# Nanobody design against a fungal glutaredoxin

Target, fungal glutaredoxin: MFRPHMMLRSGLAGARRMLSTEMKSALDSAVSSAPVVLFMKGTPEQPQCGFSRNTIQILGYQGVDPKKFAAYNVLEDPELRNGIKEYSSWPTIPQLYINKEFIGGHDIVVSMSESGELADLLEKEDVLVEE

Starting nanobody (both chains are numbered sequentially): QVQLVESGGGLVQAGGSLRLSCAASRSNVVIPAMGWYRQAPGKQRELVADIRMRGKINYADSVKGRFTIARDNAKNTAYLQMNSLKPEDTAVYYCNAKVLLARGEELWGQGTQVTVSS

Computed backbone of the complex, before any changes:
Amino acid sequence: MFRPHMMLRSGLAGARRMLSTEMKSALDSAVSSAPVVLFMKGTPEQPQCGFSRNTIQILGYQGVDPKKFAAYNVLEDPELRNGIKEYSSWPTIPQLYINKEFIGGHDIVVSMSESGELADLLEKEDVLVEE
Amino acid sequence: QVQLVESGGGLVQAGGSLRLSCAASRSNVVIPAMGWYRQAPGKQRELVADIRMRGKINYADSVKGRFTIARDNAKNTAYLQMNSLKPEDTAVYYCNAKVLLARGEELWGQGTQVTVSS
């Protein structure tokens, strides 16, 4: 479970581009919380940007099993938002993780969906709704 | 919160037809799979039919050729047309949706009684 606030004030003054031990641990836990993890703006029921909305729609269209899915709303915690960008070395939201591996942001997910690579990956990782 | 709003059902003679509807209370949520399960007294809940966003459909063997499922992705609504009903179709029918929420969930409707008389 992600622990906000107290963890985000580690005392690393001037290290805004570096993760504290506490933030890294929290992000490791979040990306491990489900086989498919999406960091997004807003929630799945109320996405707050078009890129986040489109990304979760692609996951639904591909048939991702909700029991194997978790989403984190980076707008609720600015330190989470900045932390996940440092964690992945990727500057934008949304960010998709599958089995703890960073897959990419919106444009990469769209490209993988159009090429069929996303479907192949999701099937290989056994995260689709059962037939 | 997302709720499933069910309609249809009731009492019908064997050979008759019924149509069930199930709408998610929010059309903007993402639902990879929707469908119906049914449960007769003393029996386990069993799949009747489900349908994916891409249109892939699964039917229980016992209903193939008699039941037809469809969905409208824009409305997050599913429909089950039940034709040539038999007494063994008598059950409570539960709408089911597999919804991508912050912690993904399986949602169930309140259940709709279908009774098929001889």
């Amino acid at each position: 479970m992600f622990r906000p606030h107290m963890m985000l004030r580690s005392g690393l003054a001037g290290a805004r581009r570096m993760l504290s031990t506490e933030m890294k641990s929290a992000l490791d836990s979040a990306v491990s919380s489900a086989p498919v993890v999406l960091f997004m703006k807003g929630t799945p029921e109320q996405p707050q940007c078009g890129f986040s909305r489109n990304t979760i729609q692609i996951l639904g269209y591909q048939g991702v099993d909700p029991k194997k899915f978790a989403a984190y709303n980076v707008l609720e915690d600015p330190e989470l938002r900045n932390g996940i960008k440092e964690y992945s070395s990727w500057p934008t939201i949304p960010q998709l993780y599958i089995n703890k591996e960073f897959i990419g942001g919106h444009d990469i997910v769209v490209s993988m969906s159009e090429s069929g690579e996303l479907a192949d990956l999701l099937e290989k990782e056994d995260v689709l709704v059962e037939e | 919160q997302v709720q499933l709003v069910e309609s249809g059902g009731g009492l019908v003679q064997a050979g008759g037809s019924l149509r069930l509807s199930c709408a998610a209370s929010r059309s903007n949520v993402v639902i990879p799979a929707m469908g119906w399960y049914r449960q007769a007294p003393g029996k386990q809940r069993e799949l009747v039919a489900d349908i994916r966003m891409r249109g892939k459909i699964n039917y229980a063997d016992s209903v193939k050729g008699r039941f037809t499922i469809a969905r409208d992705n824009a409305k997050n609504t599913a429909y089950l047309q039940m034709n040539s009903l038999k007494p063994e179709d008598t059950a409570v029918y539960y709408c089911n949706a597999k919804v991508l929420l912050a912690r993904g969930e399986e949602l169930w409707g309140q259940g709709t009684q279908v009774t098929v008389s001889s």

All structures and effects on binding described here are computed, and none has been tested experimentally.

## The loops around target P66

Mutant 1 carries L100W and E105R in CDR3. In the starting design, our initial reference, binder L100 rests against target I56, L59, P66 and F69, while binder E105 grazes P66. The pair is expected to hurt binding badly. No reliable complex emerges. Tryptophan may be too bulky for this hydrophobic patch, or arginine may be repelled by nearby target K67.

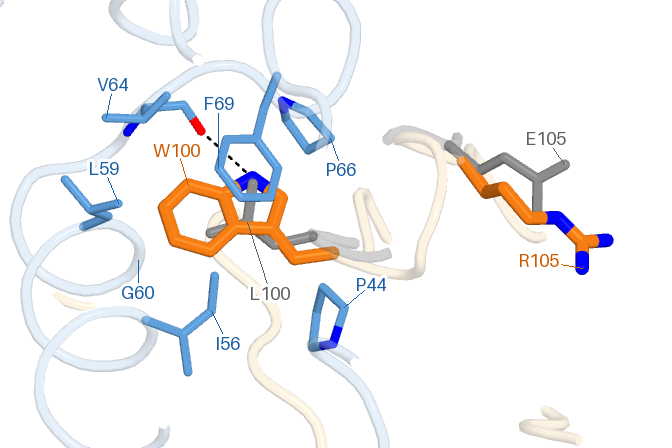
L100W and E105R near target I56, L59, P66 and F69, with old side chains gray, new ones orange and target residues blue. Here and below, any dashes link polar atoms that lie close in one sampled model; only those that persist from model to model count as bonds in the text.

Mutant 2 combines K56S in CDR2 with K98L in CDR3. Binder K56 forms a salt bridge with target E131, and binder K98 lies against target P66. These mutations are expected to help, and the mutant becomes the reference. S56 only brushes E131, but L98 touches both P66 and target V129. Binder R54 gains a hydrogen bond to target Q62, while binder R52 loses its packing against V129. Leucine plausibly suits these nonpolar neighbors better than lysine, and the exposed salt bridge may have been worth little.

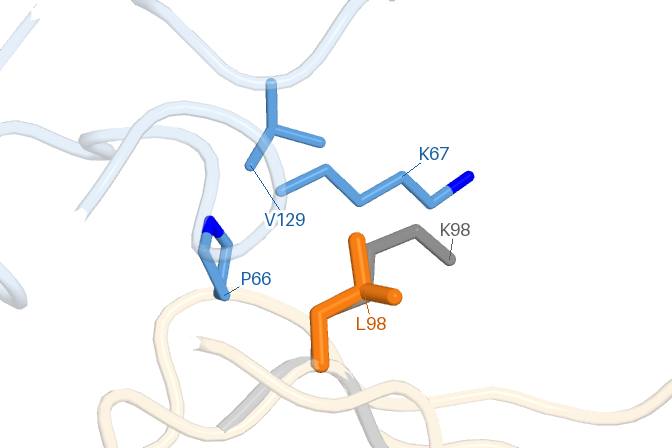
K98L beside target P66, K67 and V129.

Mutant 3 introduces P32R and R103N. Binder P32, in CDR1, sits on target G60, G63 and P66, and binder R103 lightly touches target F69. Binding is expected to suffer greatly. The nanobody has no dependable placement. A long, charged arginine may fit poorly where compact proline lies close to the target backbone.

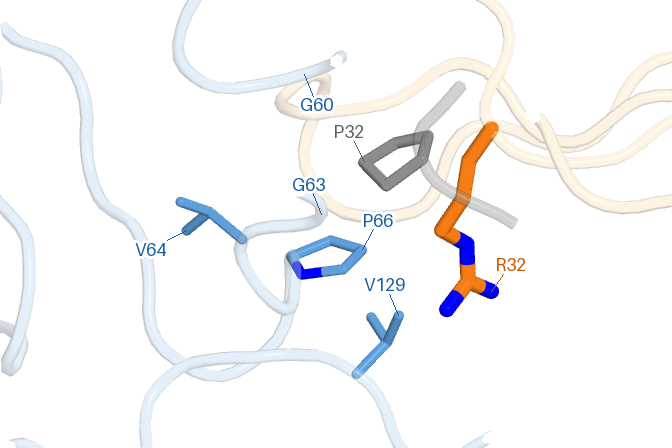
P32R near target G60, G63 and P66.

Mutant 4 has V30D and L100F. Binder V30 covers I56, Q57 and G60 on a target helix, and binder L100 occupies the adjacent hydrophobic patch. Together they are expected to hurt considerably. F100 keeps the leucine's contacts and adds target G60 and V64, but D30 retains only Q57. Placing a charge beside nonpolar surface may cost more than the ring gains.

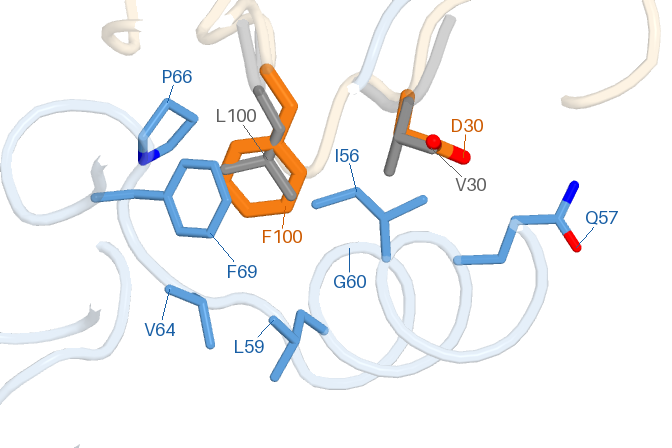
L100F and V30D among target I56, Q57, L59, G60, V64, P66 and F69.

## The hydrophobic patch and the CDR2 edge

Mutant 5 pairs R54N with L100Y. Binder R54 leans on target Y61 and hydrogen-bonds to Q62, while binder L100 contacts target I56, L59, P66 and F69. The combination is expected to help and is adopted as the reference. Y100 extends to target G60 and V64, as phenylalanine does, and also hydrogen-bonds to the backbone of L59 and V64. N54 keeps only the Y61 contact. Binder R52 regains target V129, and binder P32 loses target G63. Tyrosine probably works by filling the patch while satisfying polar backbone groups at its edge, although R54N may share the credit.

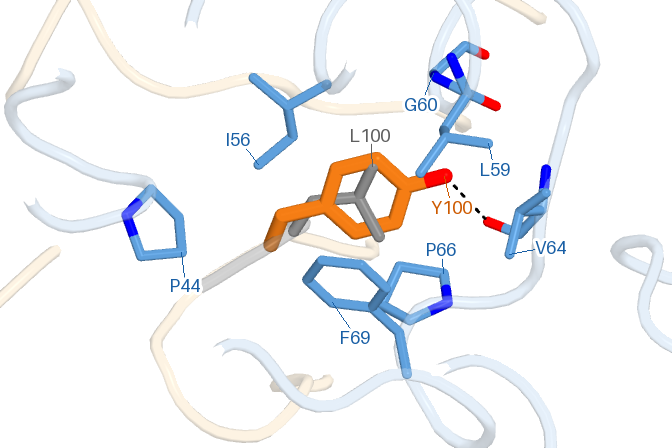
L100Y among target I56, L59, G60, V64, P66 and F69.

Mutant 6 makes the mutations Y100L and A102F. Binder Y100 has the ring contacts and backbone bonds just described, whereas binder A102 skims target P44, E45 and A71. A large loss is expected. F102 settles against target T43 and A71, with a bond between its backbone and that of A71, and binder P32 recovers target G63. However, L100 gives up G60, V64 and the tyrosine's hydrogen bonds, which the additions apparently cannot replace.

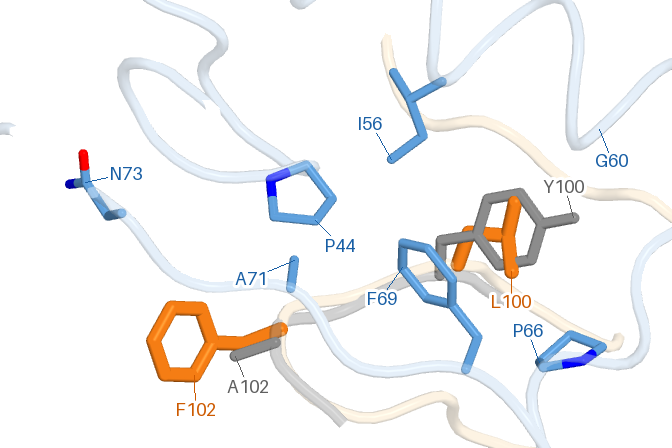
Y100L and A102F near target P44, I56, P66, F69 and A71.

Mutant 7 contains N54Y and R103K. Binder N54 touches target Y61, and binder R103 now has no consistent partner. This pair is expected to hurt severely. The binding geometry becomes uncertain. Because R103K is conservative, crowding by the new ring at 54 is a possibility, but the contacts do not establish a cause.

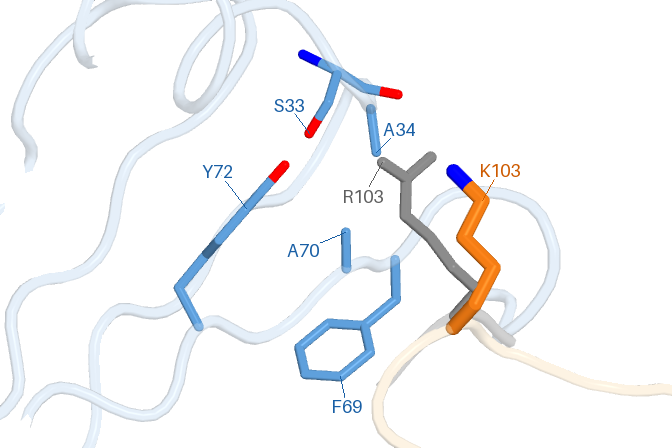
R103K near target S33, F69 and A70.

Mutant 8 alters CDR2 with R52N and N54I. Binder R52 lies along target V129 and hydrogen-bonds to the backbone of V129, E130 and E131, while binder N54 meets target Y61. Much weaker binding is expected. Modeling yields no convincing complex. Asparagine is probably too short to hold the target's acidic tail as arginine does, and the branched isoleucine could add to the problem.

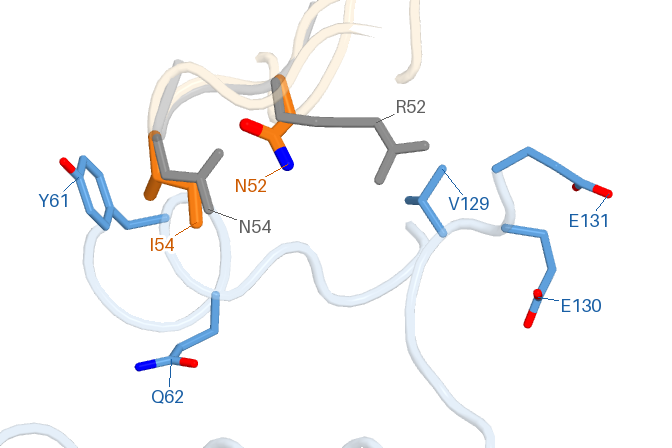
R52N and N54I, overlaid on the reference pose, near target Y61, V129, E130 and E131.

Mutant 9 changes CDR3 with L98P and Y100L. Binder L98 bridges target P66 and V129, and binder Y100 fills the hydrophobic patch. The mutations are expected to hurt a great deal. The nanobody shifts, neither new residue keeps a stable contact, and binder R52 loses its bond to the target E130 backbone. Leucine at 100 holds the patch in earlier designs, so proline distorting the loop is a likely contributor.

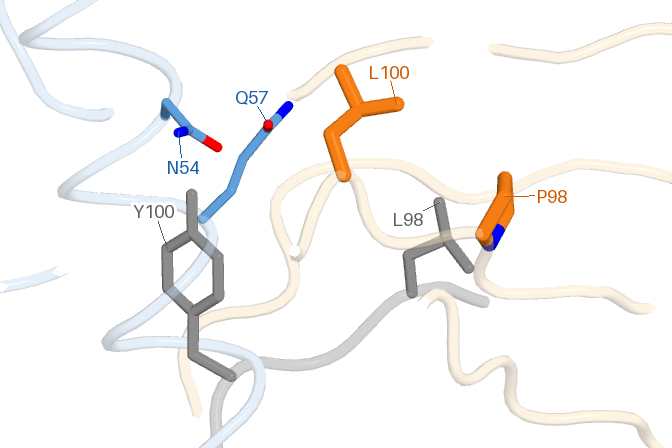
Y100L and L98P near target N54 and Q57, with the reference overlaid on the mutant's pose.

## The target helix and adjoining loops

Mutant 10 brings together I31P and M53L. Binder I31 makes no lasting target contact, while binder M53 lies over target G60 and Y61. The expected effect is strongly harmful. No trustworthy pose is found. Proline might reshape CDR1 even from a position without contacts, and leucine might fit the helix less well than flexible methionine.

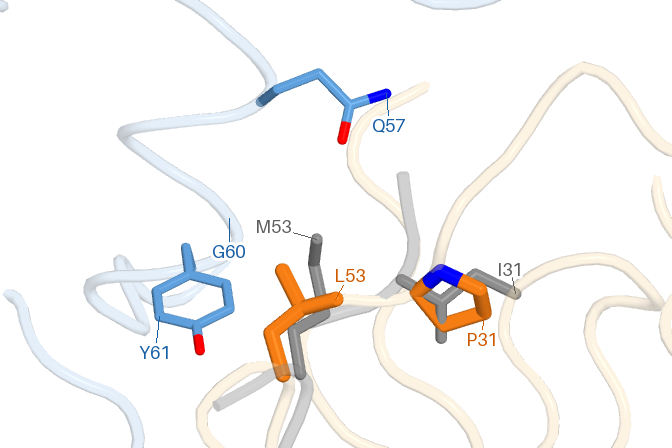
M53L and I31P, overlaid on the reference pose, near target Q57, G60 and Y61.

Mutant 11 carries N54T and L98H. Binder N54 adjoins target Y61, and binder L98 sits between target P66 and V129. These are expected to hurt markedly. The model cannot place the nanobody with confidence. A rigid, polar histidine may suit that nonpolar spot poorly, though threonine at 54 could also be responsible.

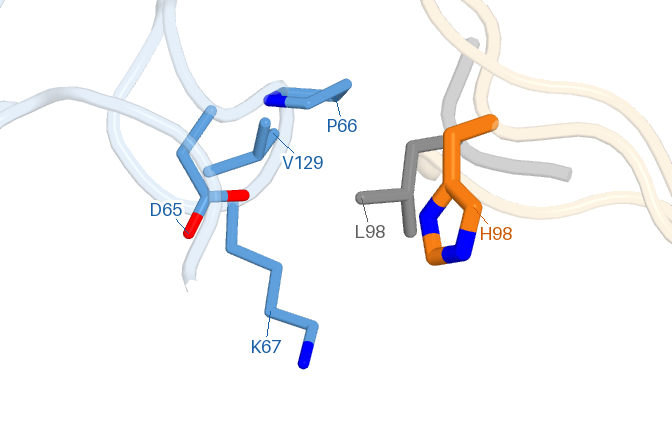
L98H beside target D65, P66, K67 and V129.

Mutant 12 combines N28V with Y100D. Binder N28 hydrogen-bonds to the backbone of target E45, and binder Y100 spans the patch from target I56 to F69. Binding is expected to be hurt substantially. The complex is no longer well defined. Valine has no side-chain group for hydrogen bonding, and aspartate would replace the ring with a charge among hydrophobic residues.

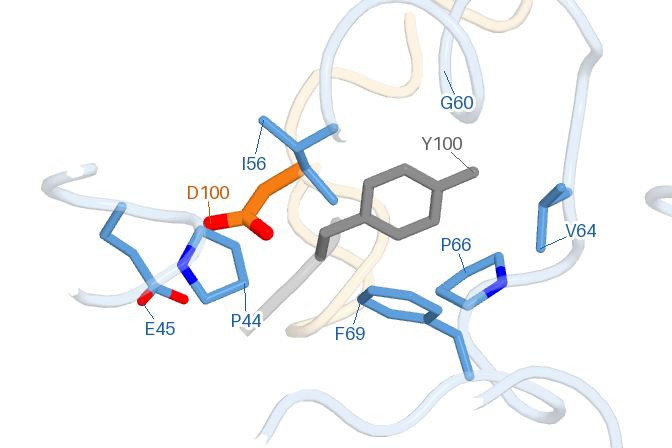
Y100D near target I56, G60, V64, P66 and F69.

Mutant 13 introduces V29Y and G104W. Binder V29 rests on target E45, and binder G104 just reaches target P66 and F69. The pair is expected to do major harm. No credible arrangement results. Both mutations add considerable bulk, and removing glycine may also prevent a backbone turn that CDR3 needs.

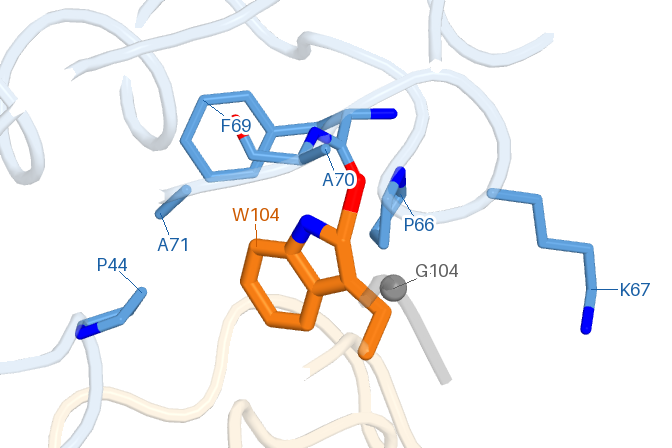
G104W near target P66, F69, A70 and A71.

Mutant 14 has M53L and Y100F. Binder M53 contacts target G60 and Y61, while binder Y100 both fills the patch and bonds to the backbone of target L59 and V64. These conservative mutations are expected to hurt heavily. L53 and F100 touch the same residues as their predecessors, but the hydrogen bonds at 100 disappear. This points to the tyrosine hydroxyl as important, although a subtler cost from M53L cannot be excluded.

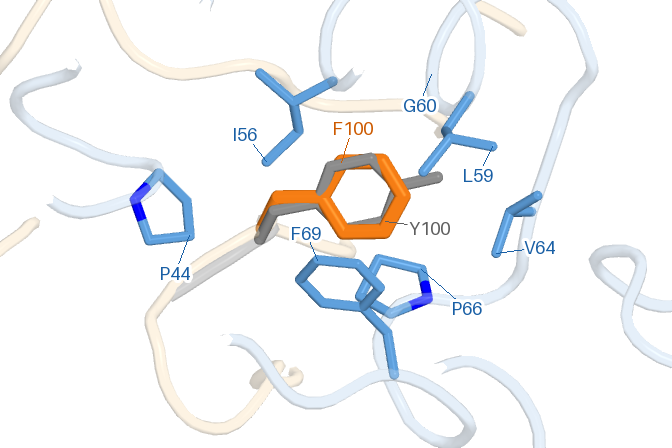
Y100F among target I56, L59, G60, V64, P66 and F69.

## CDR3 between target E45 and K67

Mutant 15 pairs A102S with E105A. Binder A102 has only glancing contact with target P44, E45 and A71, as binder E105 does with target P66. The mutations are expected to help, and both pass into the new reference. S102 hydrogen-bonds to target E45 through its side chain and backbone, and A105 nestles against target P66 and K67. A small donor likely suits the glutamate, while alanine may let the loop sit closer. Their separate contributions are unknown.

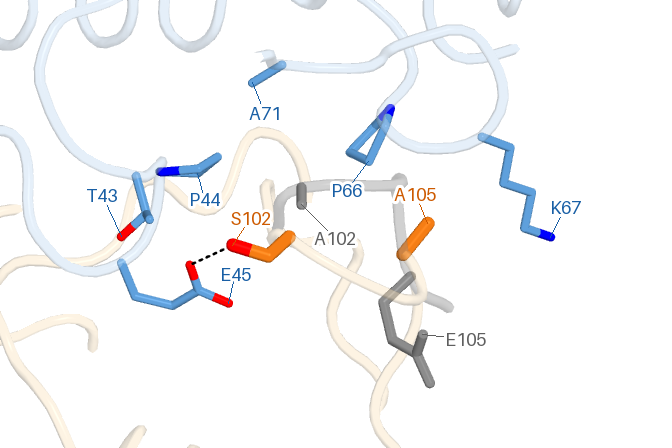
A102S and E105A near target P44, E45, P66 and K67.

Mutant 16 makes the mutations L98G and A105P. Binder L98 contacts target P66 and V129, and binder A105 contacts P66 and K67. A steep drop in binding is expected. The nanobody's position is left unresolved. Glycine removes a nonpolar side chain and loosens the backbone, while proline may force the loop's other side out of shape.

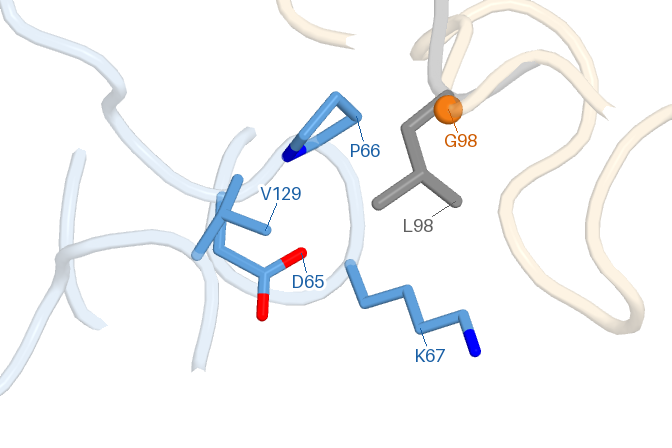
L98G, overlaid on the reference pose, near target P66, K67 and V129.

Mutant 17 contains P32Q and N54L. Binder P32 lies against target G60 and P66, and binder N54 against target Y61. They are expected to hurt sharply. Again there is no reliable pose. Like arginine, glutamine may lack proline's compact fit at 32. Leucine joins tyrosine, isoleucine and threonine as an unsuccessful replacement at 54, but each comes with a second mutation.

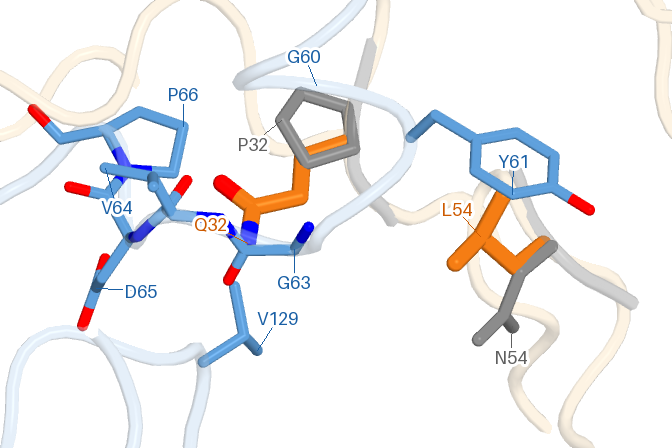
N54L and P32Q, overlaid on the reference pose, near target G60, Y61 and P66.

Mutant 18 carries Y100D and L101E. Binder Y100 fills the patch and now bonds to the backbone of target L59, G60 and V64, while binder L101 leans on target E45. This is expected to hurt greatly. No well-supported complex forms. Aspartate probably mismatches the hydrophobic surface, and the new glutamate may repel E45.

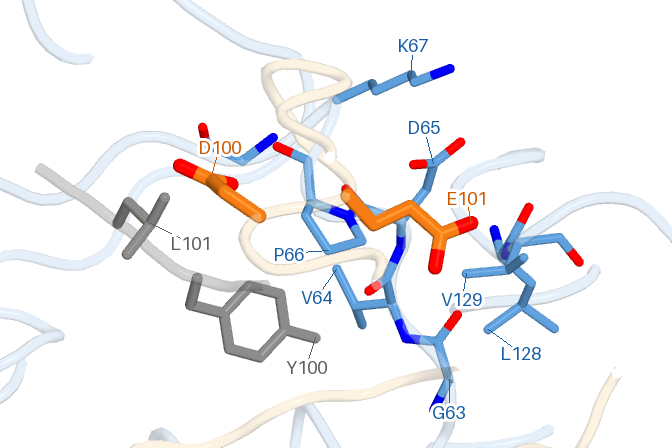
Y100D and L101E, overlaid on the reference pose, near target V64, D65, P66 and F69.

## The whole interface

The best design overall is mutant 15, which carries R54N, K56S, K98L, L100Y, A102S and E105A. It has a confidently modeled interface and is expected to bind far better than the start.

Final nanobody: QVQLVESGGGLVQAGGSLRLSCAASRSNVVIPAMGWYRQAPGKQRELVADIRMNGSINYADSVKGRFTIARDNAKNTAYLQMNSLKPEDTAVYYCNALVYLSRGAELWGQGTQVTVSS

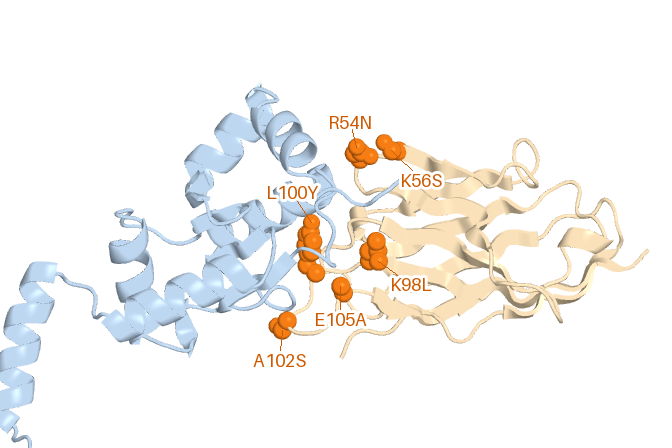
The final complex, with the target pale blue, the binder pale orange and side chains that differ from the start as orange spheres.

The predictions most clearly favor tyrosine at binder position 100. Its ring covers target I56, L59, G60, V64, P66 and F69, and its hydroxyl can reach the backbone at the patch's edge. Around it they favor modest nonpolar binder side chains: V30 on target I56 and Q57, P32 on G60 and P66, M53 on G60 and Y61, L98 on P66 and V129, and A105 on P66 and K67.

At the rim, they favor hydrogen-bond donors. Binder R26, N28 and S102 engage target E45, with binder V29 and L101 resting alongside. Binder R52 holds the backbone of the target's tail, binder N54 sits beside target Y61, and binder E106 forms a salt bridge with target K67. The salt bridge to target E131 appears dispensable.

The predictions disfavor charge on the hydrophobic patch, acid beside target E45, large rings at binder positions 29, 54, 102 and 104, new prolines in the loops, and loss of the hydroxyl at 100. Every mutant changes two residues, so these preferences for individual positions remain inferences.